Scientist: The target is a bacterial SnoaL-like domain-containing protein, with this sequence: MSTAATDEAAVRELHRGFIDANKVGDVAFLKAHMVPGDKLIWDNLNKSVYIGLDHICRLWEYLRYVSGGVPAQVEVWDEQVHVVGDLAWVHAMMRFQADFGPVGKVDMPSRETEIWQRIDGEWKMVHFHCSIHEPEGAEGGL

The starting minibinder is: MDKEVDKLLDKLEKAEERTEKAQGPSSDLMANFPLRASKFSSRMLREVSKDGATEEEKKEAIKNAKLLVNLLKDFPEYKEEVELLEEAIKQLEG

Structure prediction before any mutation:
């Protein structure tokens, strides 16, 4: 039997593992901790929506290829974890910095949300969302 | 100079322009990462379609394009780019 405090600690550990995996494009982490199949919905920083674990794995494979294996720098702060039964969500501020070689360099402050679901006793991420966090809107603002 | 690849790449650039216009005014560094990747692949493929490209350069451009196709093939909004990339890969391999 799990408690809310034990579940929060477990999800927080998974979130931190996800951040570490994101730095290096660790596809094994995705396969281990994301829901399999097309239930996973991943809203990236751009306009693209990745439907399914296989699709986001192909993104991380591509990013690792164009980065030449150079890790990204990822800063995270103001992390919040909330657990309700078999569902949890994480909110954090994030700054993702990477050099994808000739595709370009990125330095993207963002807000991110993760939704985790306990499935067969294991927490799996079912949704990832991030949006650009800018103090003032880029074009046209709010 | 591979004329067939060059023609395909002209079509691909037009498709990229249409896709960029359809996505709206969002041309910052991260806004259209898949589109940026397509434009990079287009440039790589164009360089290796020219006379003097080495076999290793061709292999690398094809590898880049194949990984990109694998990434983009499940995005309906990039269907045209995927088809043109696949044709360009086929021409370069044949």
């Amino acid at each position: 039997m799990s408690t809310a405090a034990t579940d929060e600690a477990a999800v927080r550990e998974l979130h931190r593992g996800f951040i570490d995996a994101n730095k290096v494009g660790d596809v094994a982490f995705l396969k281990a901790h994301m829901v399999p199949g097309d239930k996973l919905i991943w809203d990236n920083l751009n306009k693209s929506v990745y439907i399914g674990l296989d699709h986001i794995c192909r993104l991380w494979e591509y990013l690792r290829y164009v980065s030449g294996g150079v890790p990204a720098q990822v800063e995270v702060w103001d992390e919040q974890v909330h657990v309700v039964g078999d569902l949890a969500w994480v909110h954090a501020m994030m700054r993702f910095q990477a050099d994808f070689g000739p595709v370009g360099k990125v330095d993207m402050p963002s807000r991110e949300t993760e939704i985790w679901q306990r499935i067969d006793g294991e927490w799996k991420m079912v949704h990832f969302h991030c949006s650009i966090h800018e103090p003032e809107g880029a074009e046209g603002g709010l | 100079m591979d004329k067939e690849v060059d023609k395909l790449l002209d079509k691909l650039e037009k498709a990229e322009e249409r896709t960029e216009k359809a996505q709206g005014p969002s041309s910052d560094l991260m806004a259209n990462f898949p589109l940026r990747a397509s434009k990079f692949s287009s440039r790589m493929l164009r360089e290796v379609s020219k006379d003097g490209a080495t076999e290793e350069e061709k292999k690398e451009a094809i590898k880049n394009a194949k990984l990109l196709v694998n990434l983009l093939k499940d995005f309906p909004e990039y269907k045209e780019e995927v088809e043109l990339l696949e044709e360009a890969i086929k021409q370069l391999e044949g």

Colleague: All the structures and effects here are computed, not measured.

Scientist: Does changing the binder by G24→N/F40→M/L67→M sacrifice binding strength?

Colleague: Yes, predicted strength falls sharply. Originally, loop residue G24 grazes the target's K47, F40 in helix 2 rests on its P102 and V103, and L67 in helix 3 lies against its E61 and Y65. The variant has no reliable placement on the target, so its contacts cannot tell us which change is responsible.

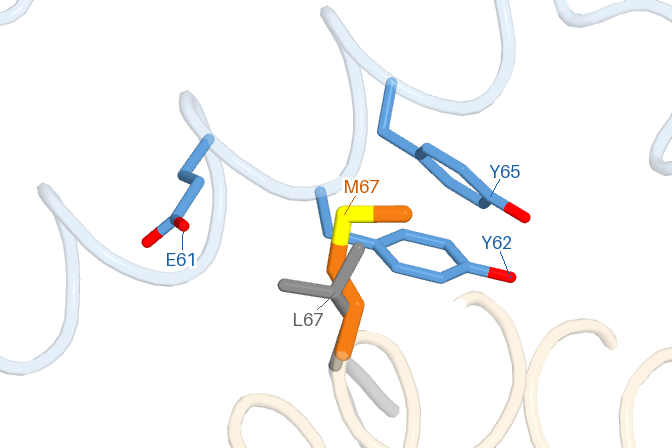
L67→M laid onto the earlier design's pose, with the old side chain gray, the new one orange and target residues E61, Y62 and Y65 blue. Each close-up shows one of several predicted models, with close polar atoms joined by dashes; a bond that most other predictions lack is treated as absent in the text.

Scientist: How would you characterise the effect of A31→G/F40→Y/E86→Q?

Colleague: Favourable: predicted binding improves, and this becomes the best design so far. Y40 keeps an aromatic ring against the target's P102 and V103. In the same helix, G31 still brushes target N46 but no longer K47, while position 86 in helix 4 stays off the interface. Such similar contacts leave the gain unexplained.

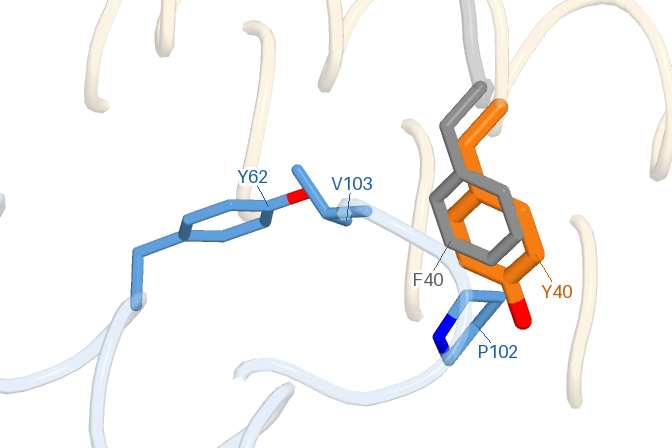
F40→Y with target residues Y62, P102 and V103.

Scientist: Evaluate P34→H on that design: better binder, worse or equivalent?

Colleague: A better binder in the prediction, so we carry it forward. The proline in helix 2 only skims the target's N46, S48 and Y50. Histidine hydrogen-bonds to S48 and Y50 and packs against Y50, suggesting that a polar ring suits these hydroxyl-bearing residues. Elsewhere, the binder's D28 gains a salt bridge to target K47 and its M30 meets N46, though F33 loses target F100 and L67 loses Y62.

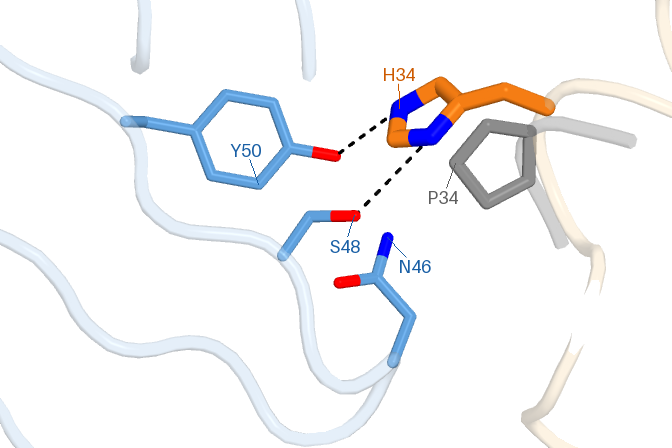
P34→H with target residues N46, S48 and Y50.

Scientist: Would H34→R/L68→I/L71→I bind better or worse than the best design so far?

Colleague: Worse, by prediction. Arginine keeps the hydrogen bond to target S48 but abandons Y50. In helix 3, I68 still meets target Y62, and I71 keeps leucine's contacts while adding R58. The binder also shifts, breaking D28's salt bridge and M30's contacts with target N46 and V106. Losing histidine may matter, but the isoleucines could contribute too.

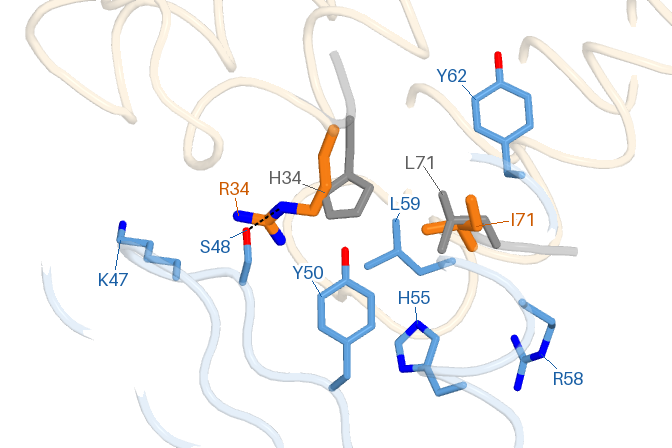
L71→I and H34→R with target residues S48, Y50, H55, R58, L59 and Y62.

Scientist: Does N70→S/D74→N/F75→A cost binding strength?

Colleague: Yes, binding is predicted to weaken. S70 in helix 3 keeps a backbone hydrogen bond to target R58 but stops packing against it. In the next loop, neutral N74 trades the salt bridge with R58 for contact with target H55, and alanine cannot reach Y50 and H55 as F75 does. The combined thinning of this patch is the likely cause.

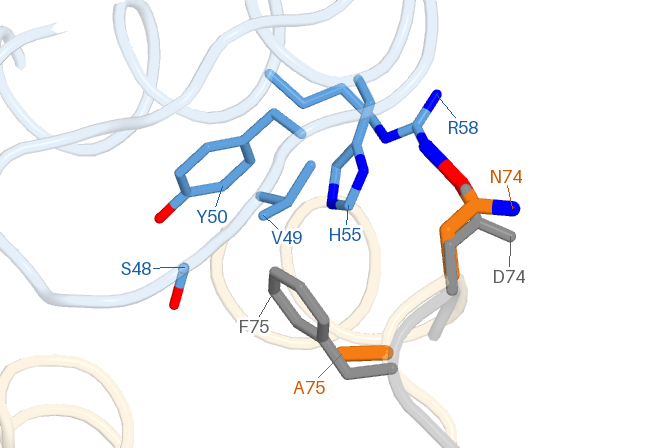
D74→N and F75→A with target residues S48, Y50, H55 and R58.

Scientist: What effect does E87→K have?

Colleague: A neutral one: predicted binding is essentially unaltered, and we keep E87. Neither side chain at this helix 4 position makes lasting contact with the target, presumably why reversing the charge matters so little.

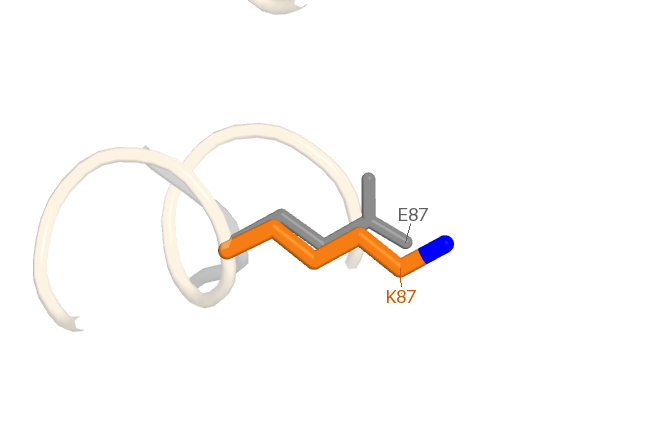
E87→K, with no target residue close enough to draw.

Scientist: And is E4→K better, worse or equivalent?

Colleague: Equivalent in the prediction, so E4 stays. This helix 1 position is away from the interface with either charge.

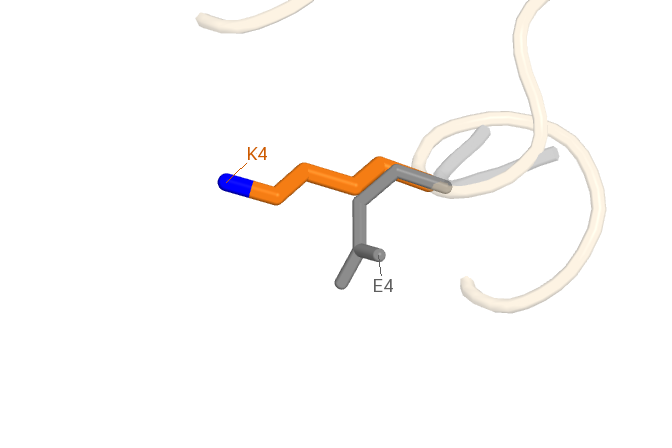
E4→K, with no target residue near enough to show.

Scientist: Would F33→T/A37→R/D74→S bind better or worse?

Colleague: Neither; it is predicted to bind about the same and is not adopted. In helix 2, F33 fits against the target's hydrophobic Y62, L63 and V103, whereas threonine hydrogen-bonds to N46. R37 keeps alanine's contact with Y62 and also reaches V103. S74 replaces the R58 salt bridge with a hydrogen bond and touches H55. The binder's L29 gains target M108 and I132, while H34 loses Y50 and D28 loses K47. Gains and losses may cancel.

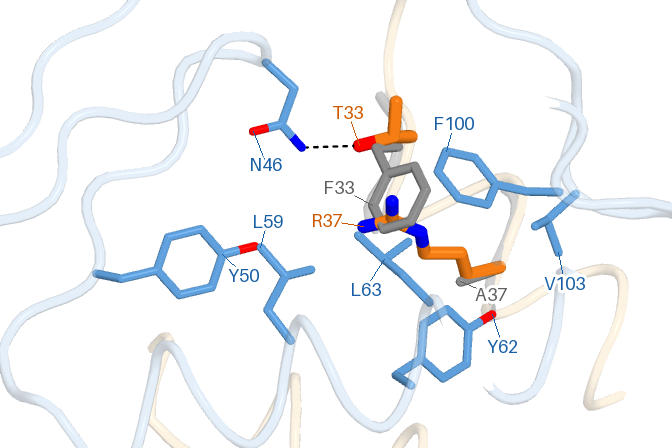
F33→T and A37→R with target residues N46, Y62, L63 and V103.

Scientist: Is strength sacrificed with E60→Y/D74→W/F75→E?

Colleague: Yes, the prediction is weaker. Y60 in helix 3 still packs against target Y65 but lacks glutamate's hydrogen bond. W74 leaves the R58 salt bridge to lie on target D54 and H55, and E75 hydrogen-bonds to H55 in place of packing on it and Y50. The binder's D28, H34 and N70 also lose polar links, so the damage may be spread widely.

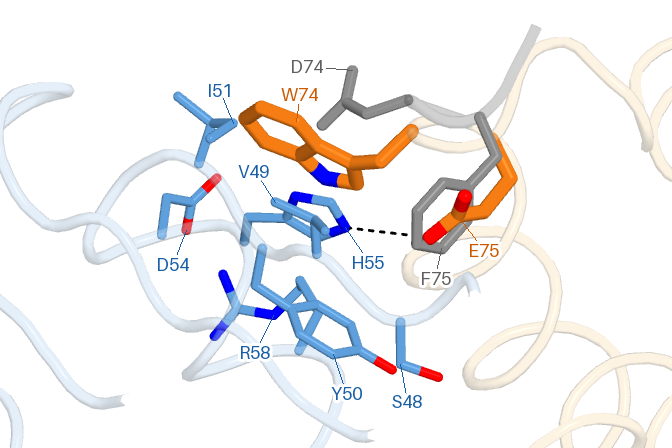
D74→W and F75→E with target residues Y50, D54, H55 and R58.

Scientist: Characterise the effect of F33→Y/M44→A/K63→P.

Colleague: Unfavourable: predicted binding suffers. Y33 keeps target L63 and V103 but exchanges Y62 for N46 and L59. Position 44 in helix 2 has no lasting target contact either way. K63 lies along target Y65, which proline hardly reaches, and the binder's E60 is left with only a backbone bond to that tyrosine. Proline may disturb helix 3, though this variant cannot isolate that.

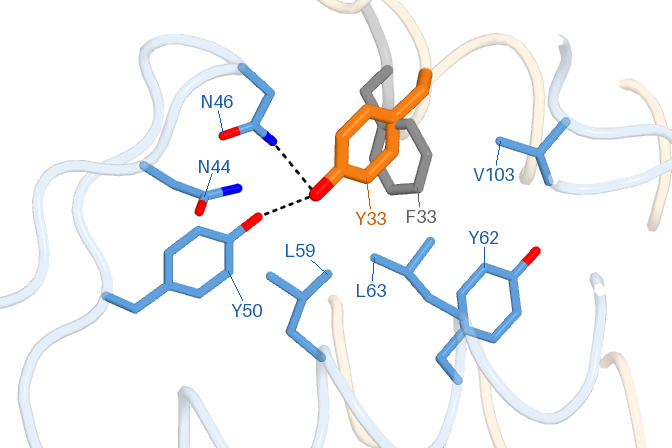
F33→Y with target residues N46, L59, Y62, L63 and V103.

Scientist: How do you rate S27→A/D28→Q/Y40→F?

Colleague: A worse binder, as modelled. Loop position 27 stays off the target, and F40 meets the target's P102 and V103 just as tyrosine does. The clearer difference is Q28, which loses both aspartate's salt bridge to target K47 and its contact with I132. The binder's M30 also leaves target V106. A looser loop is plausible, but the missing tyrosine hydroxyl could matter too.

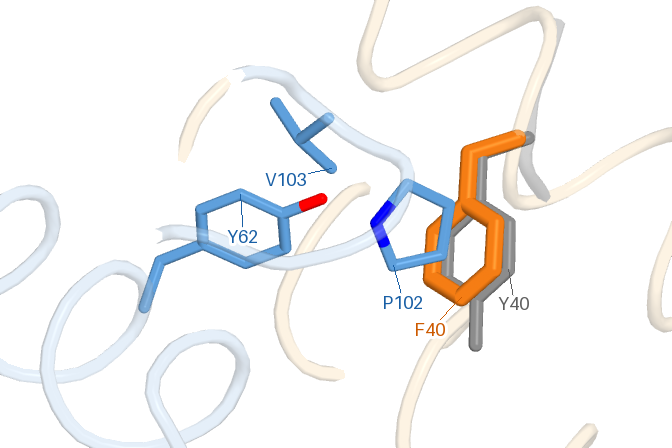
Y40→F with target residues Y62, P102 and V103.

Scientist: Would D28→N/Y40→V/F75→M beat the best design so far or fall behind?

Colleague: Neither; predicted binding is about level, so it is not kept. N28 loses the salt bridge but, unlike glutamine, stays against target I132. V40 still covers the target's P102 and V103, and M75 holds H55 while losing Y50. In this combination, the salt bridge and both rings appear dispensable, perhaps because each position keeps some packing.

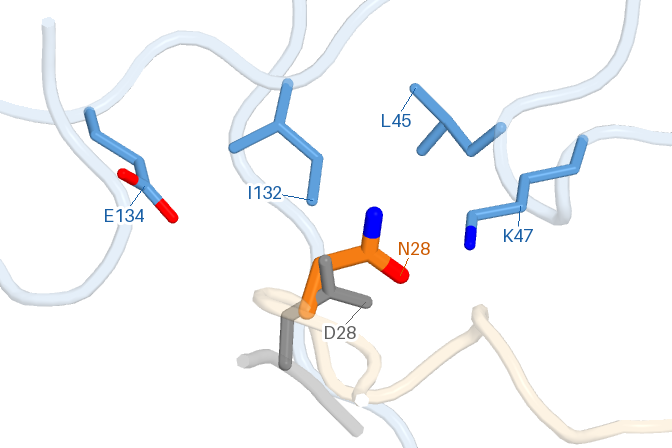
D28→N with target residues L45, K47, I132 and E134.

Scientist: Does Y40→W/L67→Y/D74→H give up any strength?

Colleague: No, predicted strength is preserved, though without a gain to carry forward. W40 keeps target P102 but loses V103. Y67 spreads across the target's E61, Y62 and Y65, where leucine meets just Y65. H74 swaps the R58 salt bridge for a hydrogen bond to target D54 and packing on D54 and H55. These additions may offset the losses, which include H34's bond to target S48.

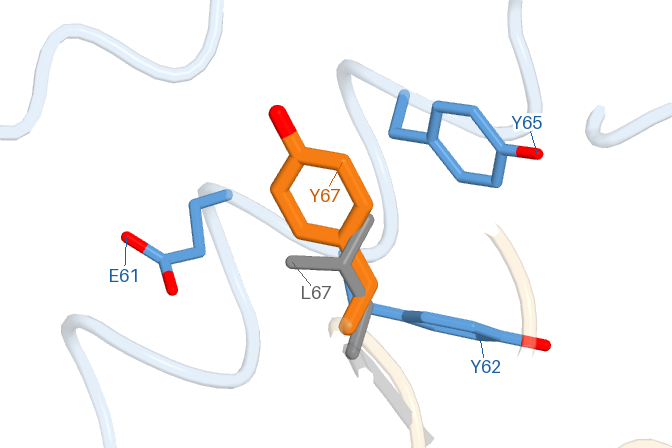
L67→Y with target residues E61, Y62 and Y65.

Scientist: What does D2→N/Q23→M/L29→S do to binding?

Colleague: It is favourable: predicted binding improves, making this the best design so far. Position 2 near the chain's start and position 23 in helix 1 have no lasting target contact before or after. Loop residue L29 grazes target K105, which serine does not, and the binder's M30 loses target N46. These contacts do not explain the improvement.

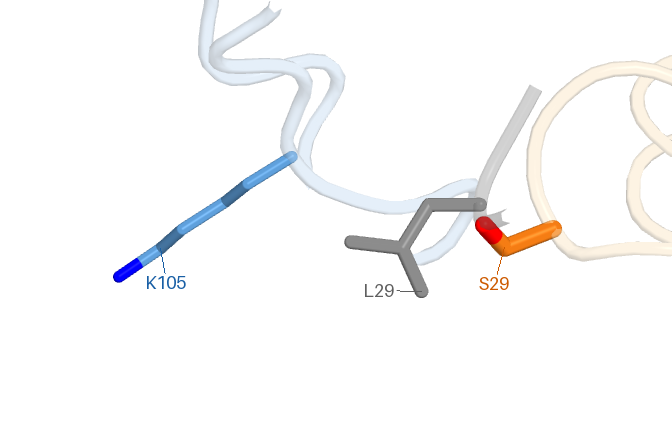
L29→S with target residue K105.

Scientist: Starting from there, is H34→S better, worse or equivalent?

Colleague: A worse binder in the prediction. Serine only skims the target's N46 and S48, losing histidine's hydrogen bonds to S48 and Y50 and its packing on Y50. D28's salt bridge goes too, and new contacts from the binder's M23, F33 and L71 do not compensate. As this is a lone change, it suggests that position 34 needs reach and shape as well as polarity.

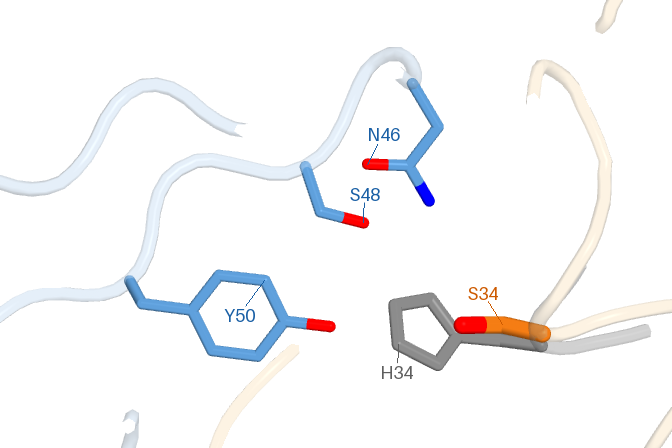
H34→S with target residues N46, S48 and Y50.

Scientist: Would Y40→I/L67→V/N70→K bind better or worse?

Colleague: Worse than the best design so far, by prediction. I40 touches target P102 but loses V103. V67 keeps target Y65 and exchanges E61 for Y62. K70 retains the backbone bond to target R58 but not the packing, and may be repelled by its positive charge. The binder's E60 also stops packing on Y65. No one change can be singled out.

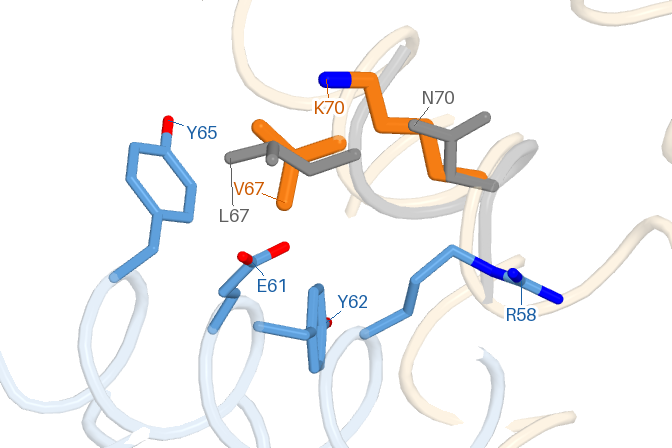
L67→V and N70→K with target residues R58, E61, Y62 and Y65.

Scientist: Which design is best overall?

Colleague: The one combining A31→G/F40→Y/E86→Q, P34→H and D2→N/Q23→M/L29→S. It is predicted to bind far better than the start, with a confidently modelled interface. Its sequence is: MNKEVDKLLDKLEKAEERTEKAMGPSSDSMGNFHLRASKYSSRMLREVSKDGATEEEKKEAIKNAKLLVNLLKDFPEYKEEVELLQEAIKQLEG

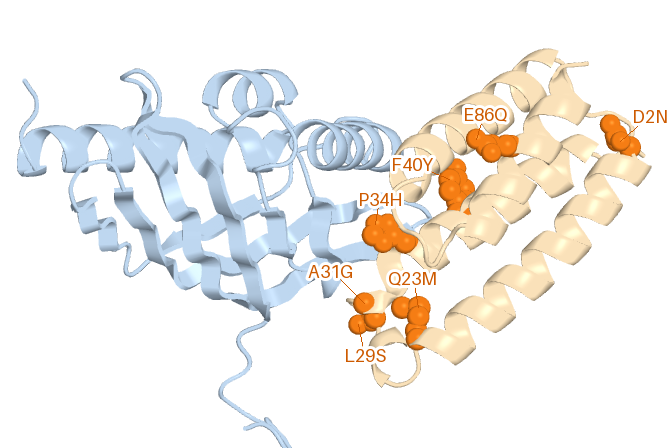
The whole final complex, with the target pale blue, the binder pale orange and side chains that differ from the start as orange spheres.

Scientist: So what does this target want from a binder?

Colleague: Most clearly, the predictions favor histidine at binder position 34, bonding to the target's S48 and Y50. Proline and serine both do worse there.

They also favor hydrophobic cover around it: binder M30 on target L45, V106, M108 and I132, F33 on Y62, L63 and V103, and Y40 on P102 and V103, with R36 bonding to V103's backbone. Along binder helix 3, E60, K63, N64 and L67 surround target Y65, while L68 and L71 meet Y62. Ties among combined changes suggest some freedom at positions 33, 40 and 67.

At the edges, the favored design pairs binder D28 with target K47 and D74 with R58, although either salt bridge can go when other contacts remain. Position 75 seems to need a sizeable hydrophobic side chain, phenylalanine or methionine, against target H55.

With less certainty, since these changes come in groups, the predictions argue against proline at 63, lysine at 70, alanine or glutamate at 75, and pulling position 28 away from the target altogether.